Fitting a nanobody to an M41 peptidase domain

A protein surface that mixes charged and greasy groups poses an awkward problem. Burying an acid or a histidine costs it contact with water, which a binder has to repay with well-aimed hydrogen bonds, while the hydrocarbon next door needs a close fit. The site in this study, on a peptidase M41 domain-containing protein from Alphaproteobacteria, had both kinds of chemistry, along with an exposed strand edge.

The target sequence was: MRMKIKLEAAYHEAGHIVAAKRSIFHDVVGGVDLEAYGAGGTHISLSKTKLRNAGKIQSPSSQHDKDVAKDLAVVLTAGFAAEQIAAQKNLALTPNRQCADPDYDFLDDVLQNAGLSRKTDRAELAAHTLLTQEWEKVERIAALAFEKGGLSSAQLDELINEILL

The starting binder was a 120-residue nanobody: EVQLVESGGGLVQPGGSLRLSCAASGFTFSKYSMAWFRQAPGKEREFVAESPSARFIYYGASVVGRFTMSRDDSKNTVYLQMNSLRAEDTAVYYCAAKSRKTGDTNFAYWGQGTLVTVSS

Here is the predicted structure of the unmutated complex.
Amino acid sequence: MRMKIKLEAAYHEAGHIVAAKRSIFHDVVGGVDLEAYGAGGTHISLSKTKLRNAGKIQSPSSQHDKDVAKDLAVVLTAGFAAEQIAAQKNLALTPNRQCADPDYDFLDDVLQNAGLSRKTDRAELAAHTLLTQEWEKVERIAALAFEKGGLSSAQLDELINEILL
Amino acid sequence: EVQLVESGGGLVQPGGSLRLSCAASGFTFSKYSMAWFRQAPGKEREFVAESPSARFIYYGASVVGRFTMSRDDSKNTVYLQMNSLRAEDTAVYYCAAKSRKTGDTNFAYWGQGTLVTVSS
Repeated sequence: MRMKIKLEAAYHEAGHIVAAKRSIFHDVVGGVDLEAYGAGGTHISLSKTKLRNAGKIQSPSSQHDKDVAKDLAVVLTAGFAAEQIAAQKNLALTPNRQCADPDYDFLDDVLQNAGLSRKTDRAELAAHTLLTQEWEKVERIAALAFEKGGLSSAQLDELINEILL
Repeated sequence: EVQLVESGGGLVQPGGSLRLSCAASGFTFSKYSMAWFRQAPGKEREFVAESPSARFIYYGASVVGRFTMSRDDSKNTVYLQMNSLRAEDTAVYYCAAKSRKTGDTNFAYWGQGTLVTVSS
């Protein structure tokens, strides 16, 4: 059976996108796949340029750097945070934590590997704060992604250049 | 028993595209970082890309902008979309896996490889 595309998925991925673009070390790669809700519908990577601007060199151990890990934690929690904010504004929406479980499972490993055990609550607060401040941009990304059933890499890049730069 | 089985290799012209797949079994896929490596004849194995989770991906410098890695945890499968292929991309491509545990830097599990030949 064809999977129905959910508006919660659009907010989820928009949350990751805004958080990654505003992050100190990370960036978005590719487009938005709303059928991959809970399965990495938006790809995130370390940005060599952002690392270099902060005086760091990308290496196999970069993901264990405490500053990099804290930054990634905000990005990883931003998907579910966006769903929660959206549901506060539209009571027909229901946040789905199970679709965020892969992000939280990876987050646990990220924090443990950086020696920052169990700081998930701080990351969640930071993500919620950021997305609340940027909500208009989250809304525009989510609305367009939902309208189009996803976004190609070119479509996402064009939108980001319009609203986040 | 852990198994990684690559597929999709073949002969392709320069500038062409090819998509590799790697089917995994024998471990909890979502708890593992998955990667692609390649080895050309007479050369050391080269890092291509790594996906610690479905959302998070690293690329090797020689393939950035040309290759796209993805993974589907529901199918225990990773993919490598290779575009703008060049002769120097000719190699045996290996799928690899490692636990995300603290201290693990080496990939413990490897497939048998799939040959990609880029030639006129």

Residues are numbered sequentially along each chain, without an antibody numbering scheme. Every structure and every verdict on binding came from computation, not measurement.

In the starting model, the nanobody's CDR2 loop lay along the target strand around Ile44 and reached the helices beside it, while CDR3 met the target's Phe106, Asp109 and Asn113. A script chose the changes. Each mutant was built from and compared with the working design, meaning the best one up to that point.

We begin with Ile57 to Thr, in CDR2. The isoleucine rested against the target's His43, and its backbone hydrogen-bonded to the target's Ile44 and Ser45. The change was predicted to hurt binding badly, and it was dropped. Threonine kept the backbone bonds but lost the contact with His43. A shorter, more polar side chain probably could not cover the histidine ring.

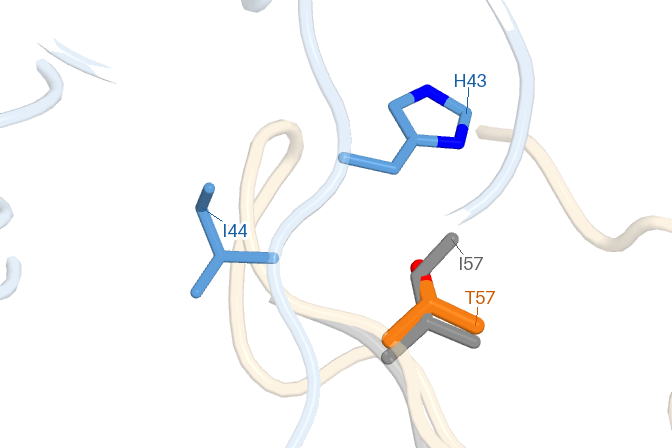
Ile57 to Thr beside the target's His43 and Ile44, with the old side chain in gray, the new one in orange and target residues in blue. In every panel, a dashed line is a polar contact in that particular model; some don't hold up in repeat predictions, and the text doesn't count them.

The next mutant changed Thr102 to Ser in CDR3, where the threonine had no steady contact with the target. In silico, its affinity was about on par with the working design, so threonine stayed. Serine touched the target's Asn113 and hydrogen-bonded to it through its own backbone, but an exposed bond may gain little over one to water.

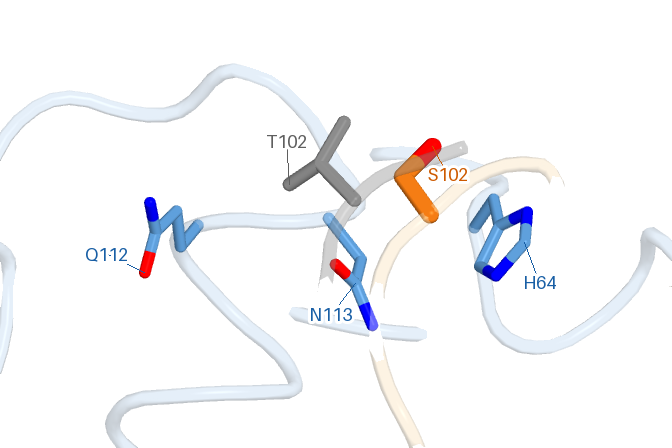
Thr102 to Ser, with the target's His64, Gln112 and Asn113.

Ala54 to Val altered a CDR2 residue that only grazed the target's Ala39, Gly40 and His43. With this change, the predicted interaction was more favorable, and the mutant became the working design. Valine settled against Ala39 and Gly40, although the binder's Arg55 lost its own contact with Gly40. Such small target residues leave a loop's backbone exposed, and valine's extra methyl groups probably filled the space over it.

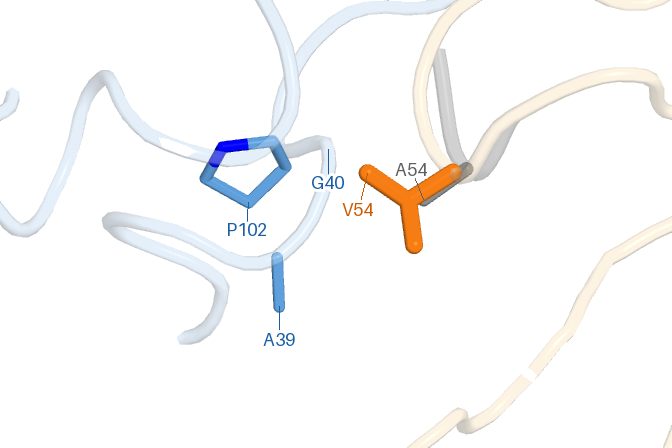
Ala54 to Val, with the target's Ala39, Gly40 and Pro102.

Pro52 to Ala replaced a CDR2 proline that leaned on the target's Phe106. The predicted outcome was essentially no change in affinity, and proline was retained. Alanine touched Phe106 too, and the binder's Thr102 picked up a hydrogen bond to the target's Asn113. Either small nonpolar residue seemed adequate here.

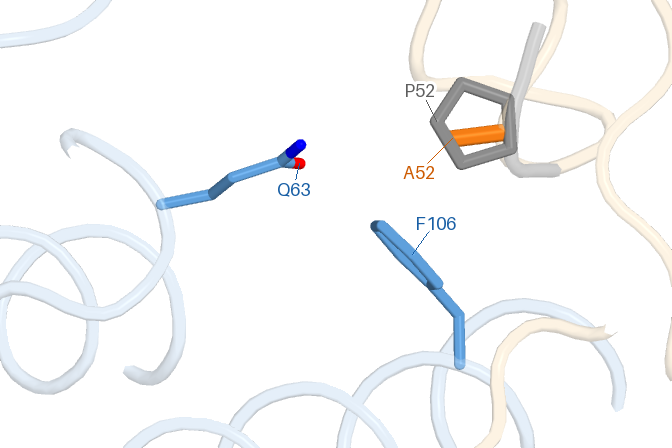
Pro52 to Ala, with the target's Gln63 and Phe106.

Arg55 to Lys came together with Lys101 to Gly. Arg55, in CDR2, formed salt bridges with the target's Glu13 and Asp103 and hydrogen bonds with His12, His16 and the backbone of Thr42. Lys101, in CDR3, only brushed the target's Asn113. With both changes, the modelled complex weakened greatly, and neither was kept. Lys55 held the bridge to Glu13 but lost the one to Asp103 and those hydrogen bonds, while Gly101 still barely reached Asn113. Lysine's single amino group probably could not serve as many partners as arginine's broad guanidinium, though the glycine may have shared the blame.

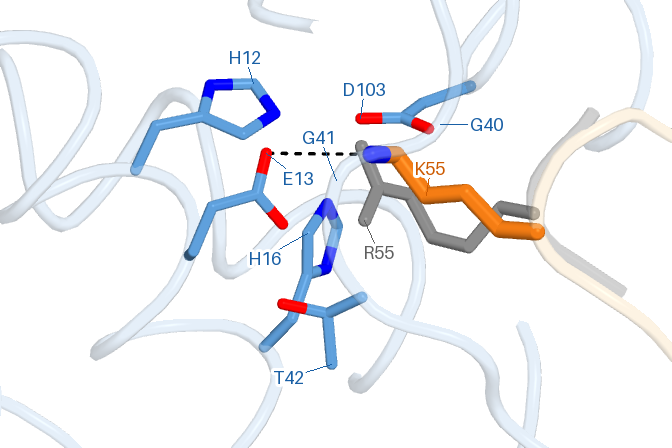
Arg55 to Lys, with the target's His12, Glu13, His16, Thr42 and Asp103.

Thr102 to Ser then came up again, this time with Val54 in place and the threonine just grazing the target's Asn113. It made no real difference to predicted binding and was set aside. Serine made the same contact and backbone hydrogen bond with Asn113 as before, a reminder that an added contact need not mean a better design.

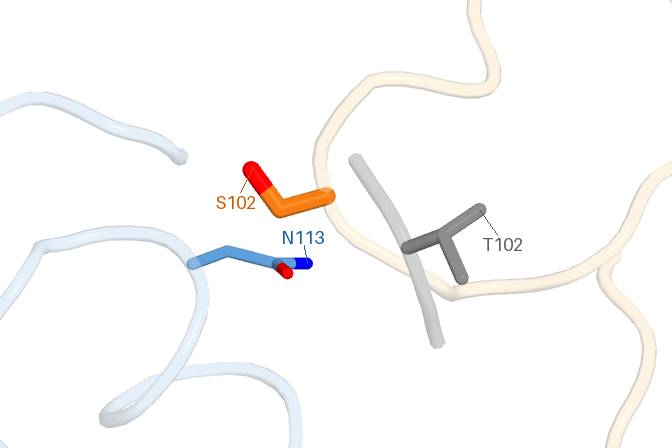
Thr102 to Ser, with the target's Asn113.

Arg100 to Gly changed a CDR3 residue that lay against the target's Phe106, formed a salt bridge with Asp109 and used its backbone to bond to Asn113. Computed affinity declined relative to the working design, which kept its arginine. Glycine made no lasting contact at all. Losing the charge pair and the packing likely explained the decline, perhaps along with a floppier loop.

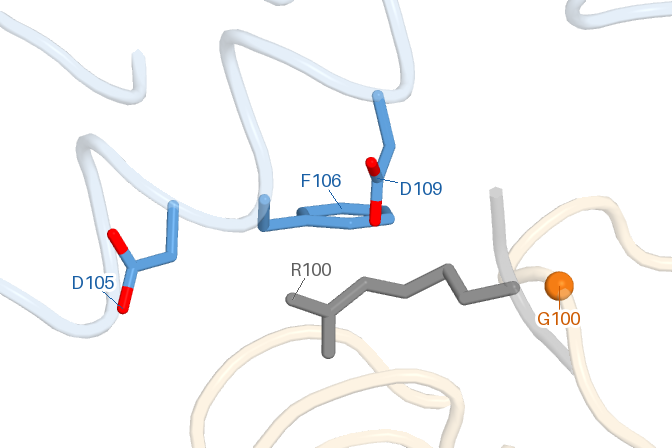
Arg100 to Gly, with the target's Asp105, Phe106 and Asp109.

Phe56 to His swapped one ring for another in CDR2. The phenylalanine sat in a largely nonpolar pocket made by the target's His26, Ile44, Ser45, Leu46, Leu72 and Phe106. Under this change, the modelled interaction was disfavored, so phenylalanine remained. Histidine still reached Ile44, Leu72 and Phe106 but lost the rest. Its smaller, more polar ring probably filled the pocket poorly and cost more to bury.

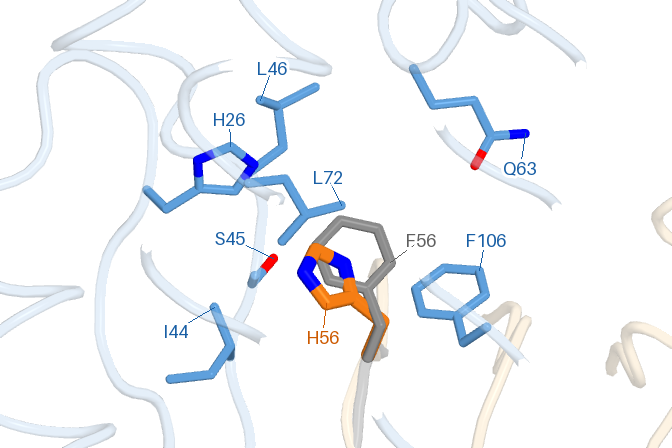
Phe56 to His, with the target's His26, Ile44, Leu46, Leu72 and Phe106.

Another mutant combined Ile57 to Met with Gly103 to Lys. The isoleucine covered the target's His43, while the glycine, in CDR3, hardly met the target's His64 and Asn113. The prediction was a gain of affinity, and both changes entered the working design. Methionine preserved the His43 contact and the backbone bonds, and lysine lay against His64 and Asn113. Elsewhere in CDR3, Lys101 gained a salt bridge to the target's Asp109, and Thr105 met its Pro60. The wider CDR3 footprint was a plausible cause, but neither change was tested alone.

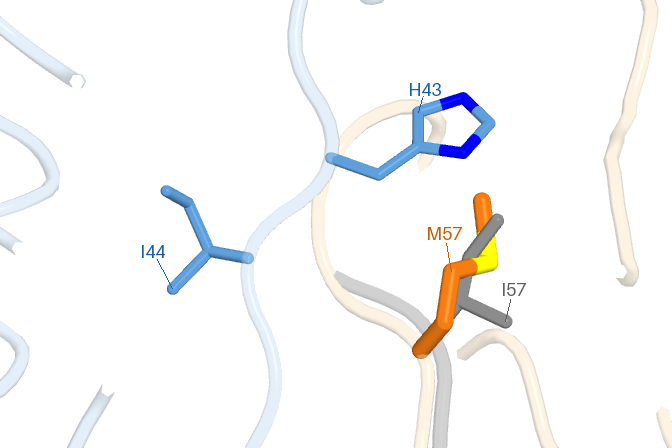
Ile57 to Met, with the target's His43 and Ile44.

Arg55 to Leu put a hydrocarbon in place of the arginine that linked the target's His12, Glu13, His16 and Asp103. Owing to this change, the complex was predicted to weaken, and the mutant was discarded. Leucine kept the backbone bond to the target's Ile44 and nestled against His16, Thr42, Ile44 and Leu76, but every salt bridge and side-chain hydrogen bond at this position was gone. Nonpolar packing apparently could not make up for leaving the acids unpaired.

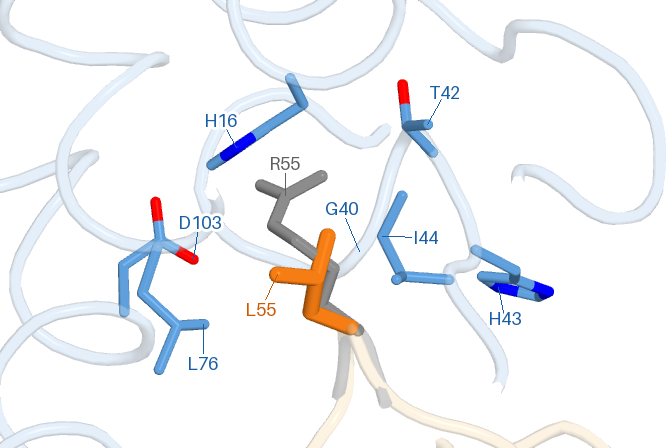
Arg55 to Leu, with the target's His16, Thr42, Ile44, Leu76 and Asp103.

Now consider Tyr59 to Ala, at a CDR2 position with no consistent target contact. It hurt predicted binding, so the tyrosine stayed. Alanine did not engage the target either, and the contacts offered no explanation.

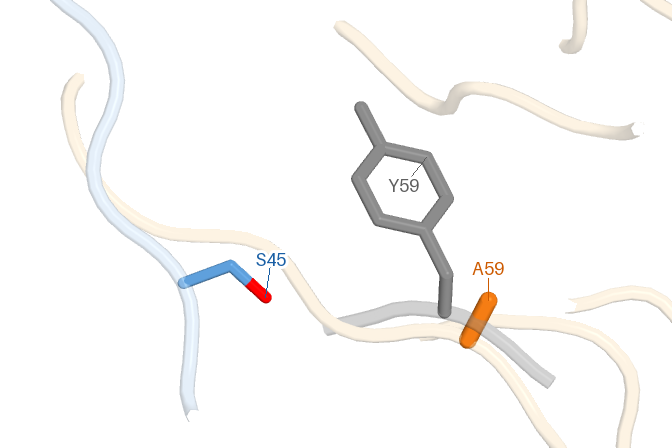
Tyr59 to Ala, with the target's Ser45.

Arg55 to Trp was paired with Thr102 to Leu. The arginine was tied into the target's cluster of acids and histidines, whereas the threonine only skimmed His64 and Asn113. In silico, affinity fell far below that of the working design, and both changes were rejected. The mutant could not be placed reliably on the target, so there were no contacts to read. A bulky, neutral indole seemed a poor match for that cluster, but the leucine's part could not be separated out.

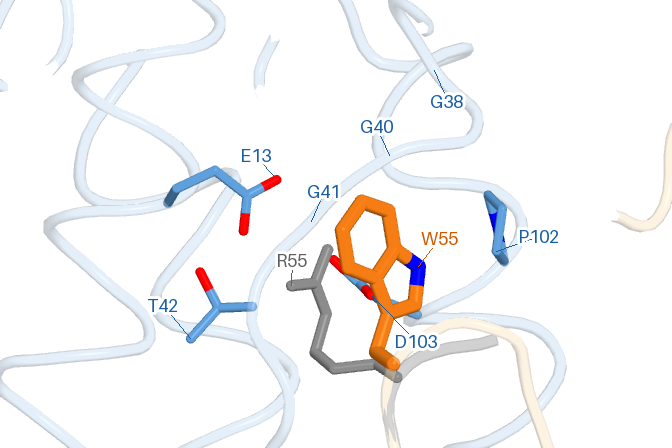
Arg55 to Trp, with the target's Glu13, Gly40, Thr42 and Asp103.

Phe56 to Trp enlarged the ring that sat between the target's strand residues and its Leu72 and Phe106. The predicted interaction was strongly disfavored, and the working design stood. Tryptophan kept Ile44, Leu72 and Phe106 and newly reached Val75 and Leu76, but it gave up His26, Ser45 and Leu46. Histidine had lost those same partners, suggesting that phenylalanine's particular size and shape suited the pocket.

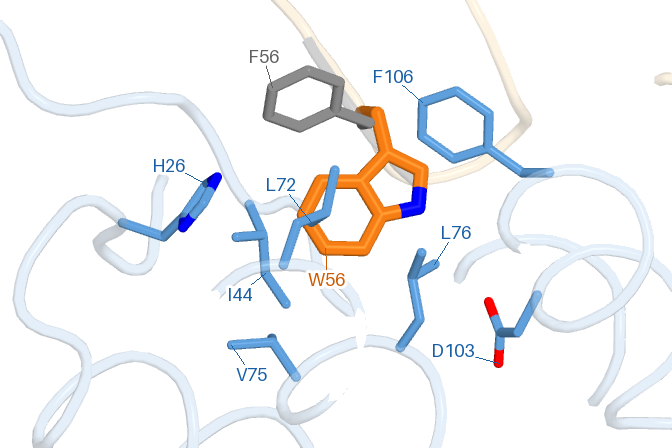
Phe56 to Trp, with the target's His26, Ile44, Leu72, Val75, Leu76 and Phe106.

Glu50 to Pro and Val54 to Ile arrived together in CDR2. The glutamate had only a glancing contact with the target's Gln63, and the valine rested on Ala39 and Gly40. The predicted result was a large loss of affinity, and neither change went forward. No trustworthy binding pose emerged. Proline may have distorted the strand leading into the loop, or isoleucine may have crowded the target; this mutant could not tell the two apart.

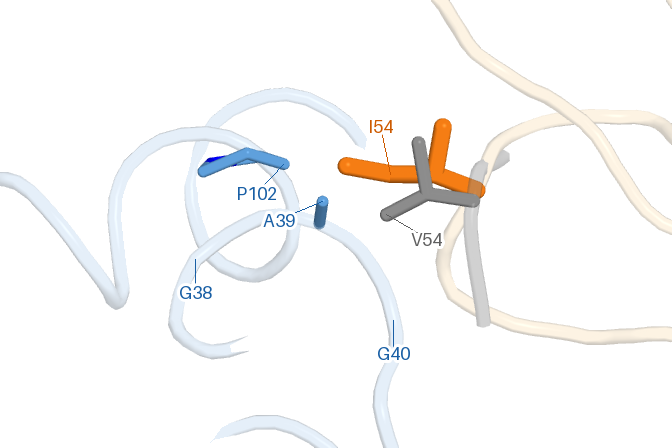
Val54 to Ile, laid onto the earlier design's pose, with the target's Gly38, Ala39, Gly40 and Pro102.

Tyr59 to Asn returned to the tyrosine that had no steady partner on the target. As a result of the change, the modelled complex weakened, and tyrosine was kept. Asparagine found no partner either. Since alanine had also fared worse, the aromatic ring may have supported the nanobody's own structure, though the interface contacts could not show this.

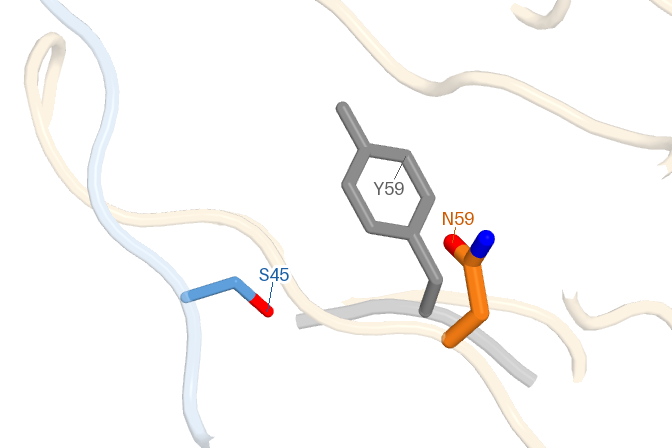
Tyr59 to Asn, with the target's Ser45.

Then came Tyr58 to Leu in CDR2. The tyrosine had initially hydrogen-bonded to the target's Gln63, but in the current working design it only rested on Leu46. The change was predicted to help binding and was carried forward. Leucine kept the Leu46 contact, while the binder's Arg55 regained the target's Gly40 and its Thr105 reached Ser61. With the hydroxyl no longer bonding to the target, a more compact hydrophobe may have let both loops sit closer.

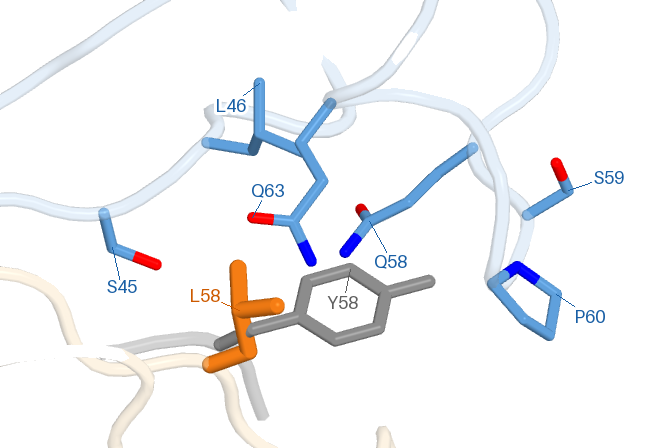
Tyr58 to Leu, with the target's Ser45, Leu46, Pro60 and Gln63.

Thr105 to Ile changed a CDR3 residue lying against the target's Pro60 and Ser61. Computed affinity was roughly level with the working design, so threonine stayed. Isoleucine touched the same residues, suggesting that extra hydrocarbon offered little here.

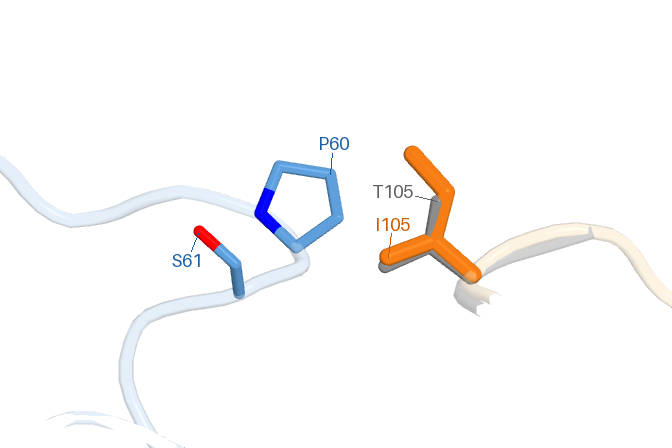
Thr105 to Ile, with the target's Pro60 and Ser61.

The best design overall was the one completed by Tyr58 to Leu, which also carried Ala54 to Val, Ile57 to Met and Gly103 to Lys. It was predicted to bind far better than the start, with a confidently modelled interface.

Its sequence was: EVQLVESGGGLVQPGGSLRLSCAASGFTFSKYSMAWFRQAPGKEREFVAESPSVRFMLYGASVVGRFTMSRDDSKNTVYLQMNSLRAEDTAVYYCAAKSRKTKDTNFAYWGQGTLVTVSS

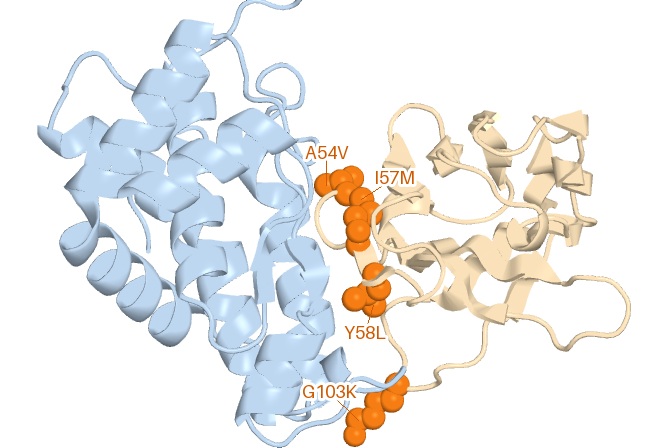
The final complex, with the target in pale blue, the binder in pale orange and the side chains that differ from the start as orange spheres.

The predictions favored a binder anchored by CDR2, with its backbone paired to the target strand at Ile44. They favored arginine at binder position 55, to satisfy the target's His12, Glu13, His16 and Asp103, and phenylalanine at 56, to fill the pocket by Leu72 and Phe106. Around that core, they preferred valine at 54 over the target's Ala39 and Gly40, isoleucine or methionine at 57 over His43, and leucine at 58 against Leu46. In CDR3, they favored Arg100 facing the target's Asp109, and the best design added contacts from Lys101 and Lys103, whose separate worth was not established. Binder positions 52, 102 and 105 tolerated the modest swaps tried alone.

The changes to avoid, on these predictions, were replacing Arg55, putting a larger or more polar ring at 56, shortening 57 to threonine, removing the Arg100 side chain, combining proline at 50 with isoleucine at 54, and trimming Tyr59, even though it made no steady contact with the target.